Changing a minibinder against a Corynebacterium SCP domain-containing protein

The target, an SCP domain-containing protein from Corynebacterium: MKNIVRTVAATIIASSLLLPTTAVTASAQSSLSSGTFDLGMSHDSDPVAVQLEKAFEDYGLSRGHSLDLNAEMRAELLLRSVIKGHTITRNGRYLQLDPASNTLSSVSTVTPKEIQDFLEGINGGERLATSYFSGAPFRFGVAVGVKNGTYYLVTTQFTN

The starting binder, 63 residues long: MTREELRELAERFDARLSDRRVERYAARYPDEVRFLARRFGADPDDLEAVKAVLSFYLSALQR

Predicted structure:
């Protein structure tokens, strides 16, 4: 089973090389534990996370940057890794440069006040996004989630 | 690969996408989503098939 899955996945990815989708990957409820489901679904059901993700994307678009589905999905994977505890932030941050895919990913913890200030357009609230989007246009993706009351803003941009 | 096989793969690798996430990807990336659906043999107008393809593609990016 596992070998068949990896073989089929590699074949499918290889045959789709005609797009710049990149060969970056170059392989309860019967459950009584309610905690398990929280990790898999919380970022899509938390209204603050949903609002921040959309607003951050819209800000980047307004600054001339562009959304990219592969960058979006990479940010989603990194967010899931953080929520599962497989990726650890230090001082509320994590950076990952991947030369094979030409991506730079970041994780930032963000406070409810920072989120609210950004969403309301309060003076200075835009700092959540301004340094990330201040330079020349790039392709990017964003995923926002929450674990135990902590919000994570995850971004991936292409460096090429 | 069939829709059921794609879903099984995504589930195994904890790569399932919610309906809301799929709808957002389809809204933001319509051309890319339609292309991926066709590439993996799914009807791009069948939202359940699209969900299976996107979930599988997400799982493939983990590798």
């Amino acid at each position: 089973m596992k070998n068949i899955v990896r073989t089929v996945a590699a074949t499918i990815i290889a045959s789709s090389l005609l797009l710049p989708t990149t060969a970056v990957t170059a392989s309860a409820q019967s459950s009584l534990s309610s905690g398990t489901f929280d990790l898999g679904m919380s970022h899509d059901s938390d209204p603050v996370a949903v609002q921040l993700e959309k607003a951050f994307e819209d800000y980047g678009l307004s600054r001339g940057h562009s959304l990219d589905l592969n960058a979006e999905m990479r940010a989603e994977l990194l967010l899931r890794s953080v929520i599962k505890g497989h990726t650890i932030t230090r001082n509320g941050r994590y950076l990952q440069l991947d030369p094979a895919s030409n991506t730079l990913s970041s994780v930032s913890t963000v406070t409810p006040k920072e989120i609210q200030d950004f969403l309301e357009g309060i003076n200075g609230g835009e700092r959540l996004a301004t340094s990330y989007f201040s330079g020349a246009p790039f392709r990017f993706g964003v995923a926002v989630g929450v674990k135990n009351g902590t919000y994570y803003l995850v971004t991936t941009q292409f460096t090429n | 690969m069939t829709r059921e096989e794609l879903r099984e793969l995504a589930e195994r690798f904890d790569a399932r996408l919610s309906d809301r996430r799929v709808e957002r990807y389809a809204a933001r990336y319509p051309d890319e989503v339609r292309f991926l659906a066709r590439r993996f043999g799914a009807d791009p107008d069948d939202l359940e098939a699209v969900k299976a393809v996107l979930s599988f593609y997400l799982s493939a990016l983990q590798r």

The site on the target is mostly helical. It includes acidic residues (Asp44, Glu53, Glu57, Asp58, Glu72, Glu76), nonpolar ones (Leu67, Leu69, Met73, Leu77) and basic ones (Lys54, Arg80, Lys84). All structures and binding outcomes here are computed rather than measured.

Each variant changes the binder and is compared with the template, the best design so far, beginning with the starting binder.

Does Tyr29→Gln + Leu61→Gln strengthen the binder's hold on the target?

Result: No, predicted binding gets far weaker. In the template, loop residue Tyr29 lies against target Leu67, Asp68 and Leu69 and hydrogen-bonds to target Glu72, while Leu61 in helix 4 meets target Met73. The variant cannot be placed reliably. Polar glutamines may cover these surfaces poorly, but neither change is tested alone.

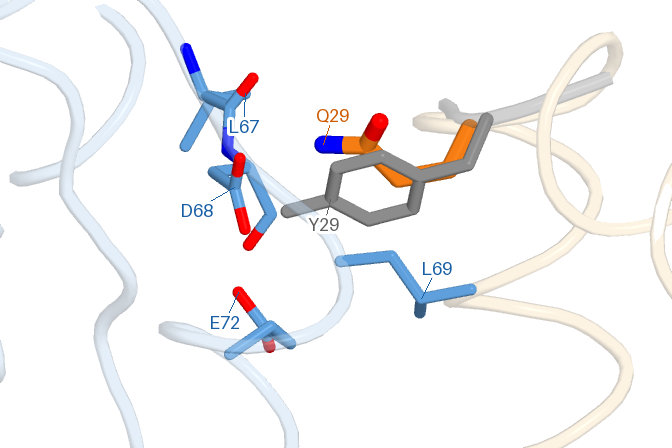
Tyr29→Gln laid onto the template's pose, with the old side chain gray, the new one orange and target Leu67, Asp68, Leu69 and Glu72 blue. Dashes in these pictures mark polar contacts in a single prediction; the text goes by what most predictions agree on, which may be fewer bonds.

In your opinion, does Phe40→Tyr push affinity up or down?

Result: Neither direction, by prediction. The change adds a hydroxyl in helix 3. Although the pose shifts, neither ring keeps lasting contact with the target, and the template stays.

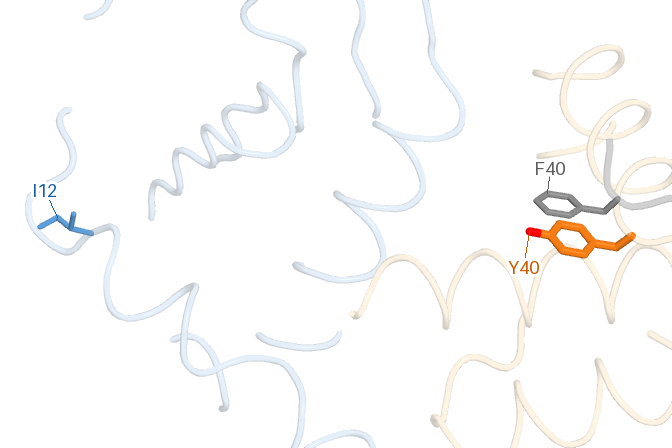
Phe40→Tyr, shown with target Ile12.

What is Arg24→Leu + Leu61→Ile likely to do to binding?

Result: Likely nothing much, as modelled, so the template stays. In helix 2, Arg24 forms salt bridges with target Glu53, Glu57 and Glu72, whereas leucine only grazes the first and last. In the shifted pose, Ile61 reaches target Arg74 and Leu77 as well as Met73. The separate effects are unknown.

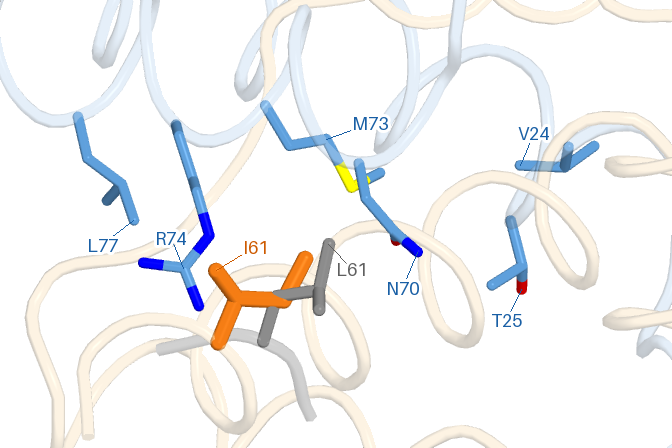
Leu61→Ile, shown with target Asn70, Met73, Arg74 and Leu77.

True or false: Arg21→Tyr + Leu61→Phe would cost the binder some of its binding.

Result: True, the predicted loss is large. Arg21 in helix 2 pairs with target Asp44, Glu53, Glu72 and Glu76, an acidic cluster whose charge tyrosine cannot offset. Phenylalanine also adds bulk where the binder meets target Met73. Either could be responsible, and no dependable pose emerges.

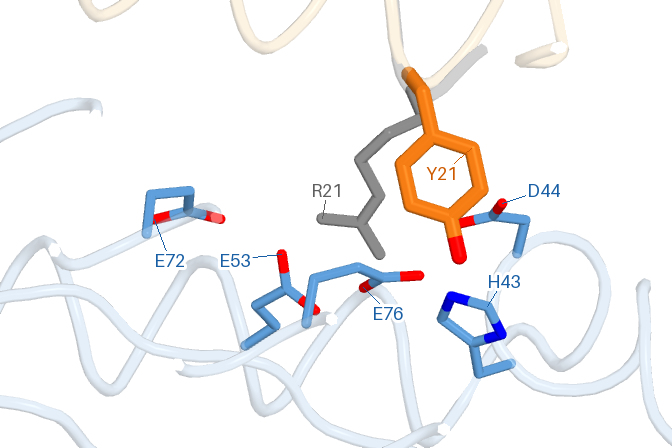
Arg21→Tyr laid onto the template's pose, with target Asp44, Glu53, Glu72 and Glu76.

Should Arg24→Leu + Ala27→Glu be considered a gain-of-binding variant?

Result: Yes, the computed gain is large, and this becomes the template. The pose shifts, and both helix 2 changes engage target Lys54: Leu24 rests against it, and Glu27 forms a salt bridge where alanine had no regular partner. Binder Arg28 trades an unfavorable approach to that lysine's charge for a hydrogen bond to its backbone. Accommodating the lysine plausibly outweighs the lost salt bridges, including that from binder Arg21 to target Glu72.

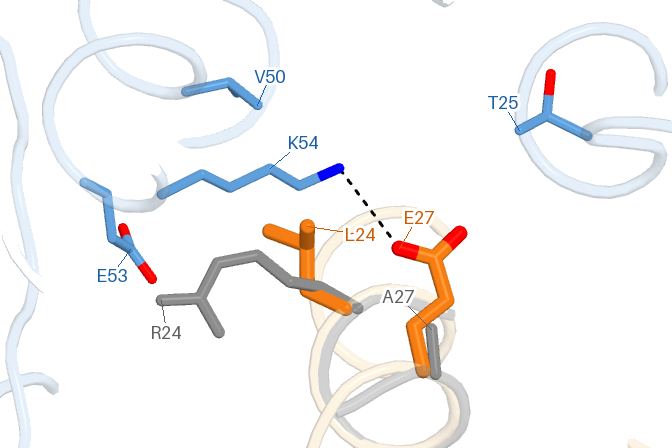
Arg24→Leu + Ala27→Glu, the old binder laid onto the new pose, with target Val50, Glu53 and Lys54.

Does Asp19→Glu + Arg20→Ala strengthen the binder's hold?

Result: No, modelled binding gets weaker. Position 19 in helix 2 has no stable partner with either side chain. Arg20 lies against target Asp44 and Val50, and alanine gives up both. That loss may matter more than relieving repulsion from target Lys54, though the pose also moves and the changes are not separated.

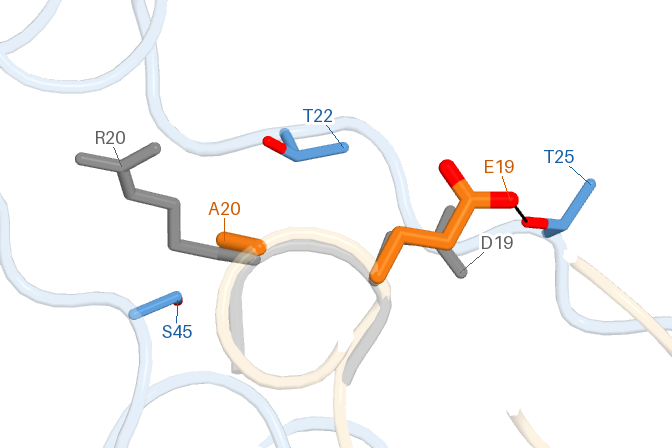
Asp19→Glu + Arg20→Ala, the old binder laid onto the new pose, with target Thr22, Thr25 and Ser45.

Would you expect Tyr29→Leu to push affinity up or down?

Result: Far down, in the prediction. Tyr29 covers target Leu67 through Leu69 and hydrogen-bonds to target Glu72 and the backbone of target Asp68. Leucine lacks both ring and hydroxyl, and the variant finds no convincing pose, suggesting that this template relies on the tyrosine as an anchor.

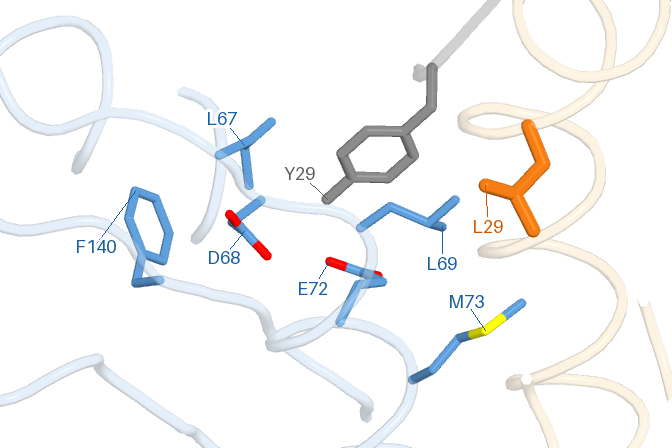
Tyr29→Leu laid onto the template's pose, with target Leu67, Asp68, Leu69 and Glu72.

What is Leu17→Gly + Asp19→Gln likely to do to binding?

Result: It is predicted to diminish it greatly. Loop residue Leu17 only brushes target Arg80, and Asp19 has no lasting contact, so contacts do not explain why the pose becomes uncertain. Glycine may loosen the loop, or losing aspartate may unsettle helix 2.

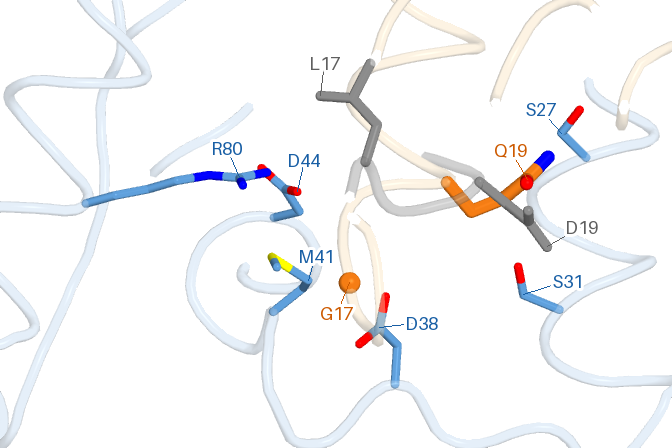
Leu17→Gly + Asp19→Gln laid onto the template's pose, with target Met41, Asp44 and Arg80.

True or false: Leu24→Arg would cost the binder some of its binding.

Result: True, computed binding falls sharply. The restored arginine gains a salt bridge with target Glu53 but also lies against the positive target Lys54. The pose shifts, and binder Tyr29 loses its hydrogen bond to target Glu72, which may explain the drop. With Glu27 present, leucine is thus favored over arginine here, despite the extra salt bridge.

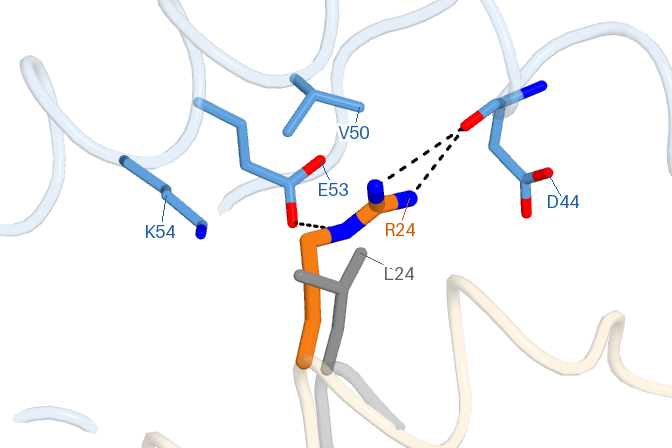
Leu24→Arg, shown with target Asp44, Val50, Glu53 and Lys54.

Should Leu24→Lys + Tyr29→Leu be considered a gain-of-binding variant?

Result: Yes, it gains predicted binding and becomes the template. In a shifted pose, Lys24 pairs with target Glu53, Glu57 and Glu72 and hydrogen-bonds to the backbone of target Val142, a bond not seen with arginine. Leu29 still covers target Leu67 through Leu69 without tyrosine's hydrogen bonds, and binder Glu27 loses its bridge to target Lys54. Since Tyr29→Leu alone fares badly, lysine makes the difference, perhaps by taking over the pairing with target Glu72.

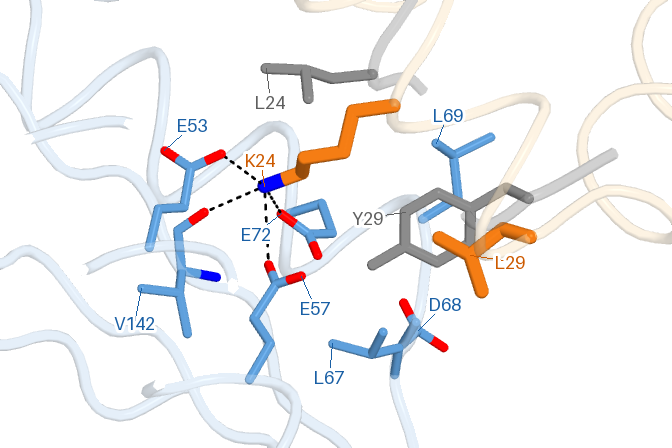
Leu24→Lys + Tyr29→Leu, shown with target Glu53, Glu57, Leu67, Leu69, Glu72 and Val142.

Does Arg28→Met + Leu54→Phe strengthen the binder's hold?

Result: No, it is expected to get far weaker. Methionine keeps Arg28's contact with target Leu67 but drops its salt bridges to target Glu57 and Asp58. In helix 4, Phe54 touches target Leu69 in addition to Met73. The lost charge is a plausible cause, though the larger ring and altered pose may contribute.

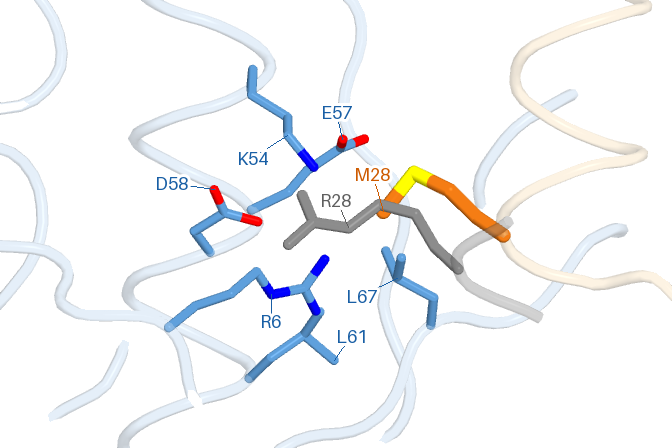
Arg28→Met, shown with target Lys54, Glu57, Asp58 and Leu67.

In your view, does Asp14→Gly + Arg20→Ala push affinity up or down?

Result: Down, by a large computed margin. The loop loses Asp14's salt bridge to target Lys84 and its backbone hydrogen bond to target Arg80. Removing Arg20 gives up contacts with target Asp44, Val50 and Glu53. Both positions disengage as the pose moves, so neither takes sole blame.

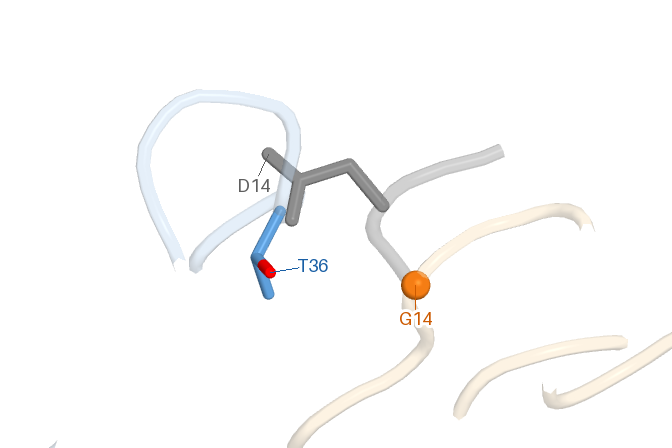
Asp14→Gly, the old binder laid onto the new pose, with target Thr36.

What is Arg3→Val likely to do to binding?

Result: Likely enhance it, according to the prediction, and this becomes the template. Neither residue at this helix 1 position keeps contact with the target. Elsewhere, binder Leu58 gains contact with target Glu76, and binder Arg20 loses its bridge to target Glu53. These contacts do not clearly explain the gain.

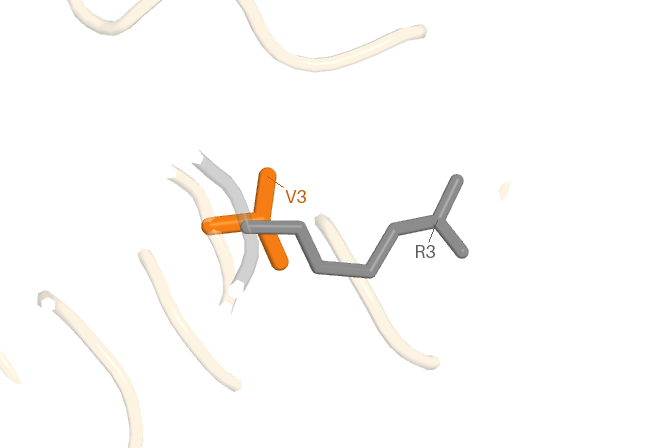
Arg3→Val, with no target residue near enough to draw.

True or false: Glu32→Gln would cost the binder some of its binding.

Result: False; modelled binding is retained at about the same level, and the template keeps Glu32. In helix 3, glutamine removes a negative charge near target Asp68, preserves the contacts with target Leu69 and adds a hydrogen bond to the backbone of target Leu67. The apparently better chemistry brings no clear benefit.

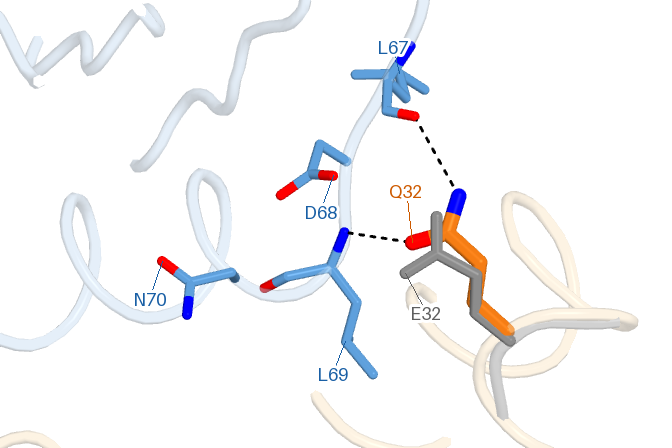
Glu32→Gln, shown with target Leu67, Asp68, Leu69 and Asn70.

Should Ala15→Gln + Arg16→Val be considered a gain-of-binding variant?

Result: No, it loses much of its predicted binding. In the template's loop, Ala15 skims target Arg80 and the backbone of Arg16 hydrogen-bonds to it. Both contacts disappear as the pose shifts, suggesting that one or both changes displace the loop.

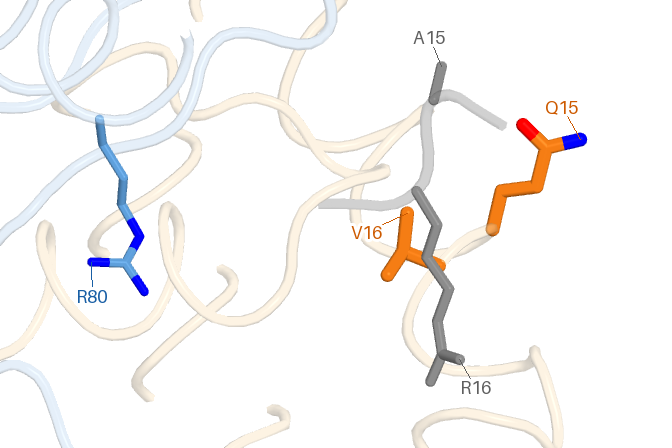
Ala15→Gln + Arg16→Val, shown with target Arg80.

Does Arg16→Val alone strengthen the binder's hold?

Result: No, computed binding gets far weaker, with no trustworthy pose, so this change is damaging by itself. Because the bond to target Arg80 comes from the binder's backbone, the cause may be conformational: valine branches close to the main chain and could disfavor the required loop shape.

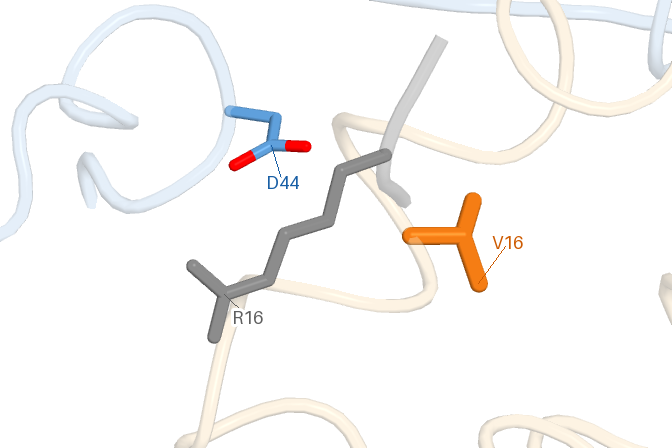
Arg16→Val laid onto the template's pose, with target Asp44.

Do you think Leu58→Trp pushes affinity up or down?

Result: Down, as predicted from the structure. In helix 4, Leu58 sits against target Met73, Glu76 and Leu77. Tryptophan keeps these contacts, hydrogen-bonds to the methionine's backbone and reaches target Arg80. However, binder Asp14 loses its backbone bond to that arginine, and binder Arg28 and Tyr57 also lose contacts, so the bulky ring may disturb more than it adds.

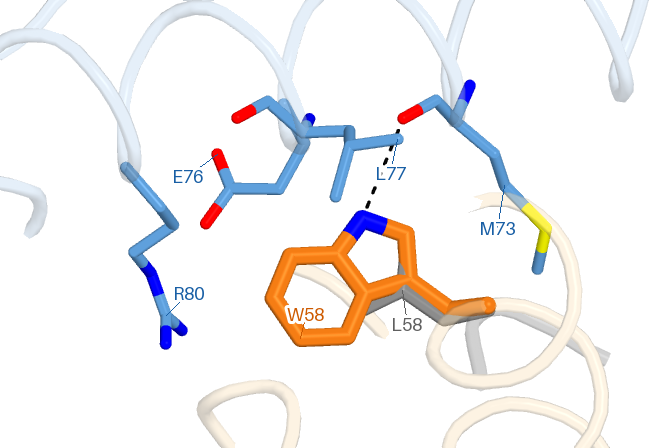
Leu58→Trp, shown with target Met73, Glu76, Leu77 and Arg80.

The best design overall carries Arg3→Val + Arg24→Lys + Ala27→Glu + Tyr29→Leu. Its interface is modelled with confidence, and it is predicted to bind far better than the starting binder.

Its sequence: MTVEELRELAERFDARLSDRRVEKYAERLPDEVRFLARRFGADPDDLEAVKAVLSFYLSALQR

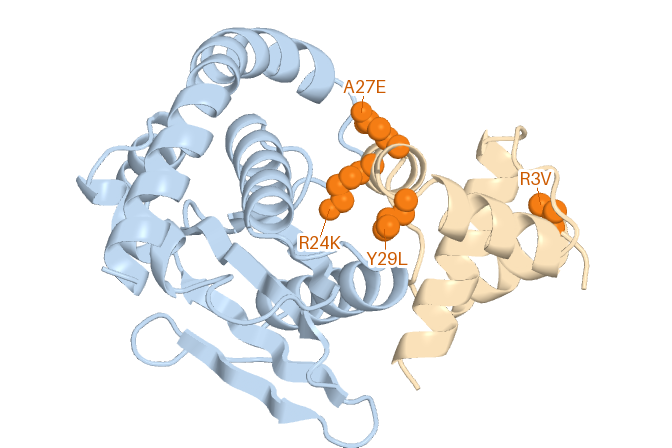
The whole final complex, with the target pale blue, the binder pale orange and side chains that differ from the start as orange spheres.

The predictions favor a binder that presents positive side chains from helix 2 to the target's acids: Arg21 to target Asp44, Glu53 and Glu76, Lys24 to target Glu53, Glu57 and Glu72, and Arg28 to target Glu57 and Asp58. Binder Arg20 also seems worth keeping, although these arginines are only replaced alongside other changes. Position 29 needs to cover target Leu67 through Leu69, and leucine serves there with Lys24 but not with Leu24. Away from the interface, valine is favored over arginine at position 3, for unclear reasons.

The favored binder also keeps Asp14 beside target Lys84, holds its loop backbone against target Arg80, and covers the patch around target Met73 and Leu77 with Tyr57 and leucines at 54, 58 and 61. The predictions argue against valine at 16, tryptophan at 58 and arginine at 24 alongside Glu27. Less directly, they discourage glycine at 14 or 17 and the removal of helix 2's remaining arginines.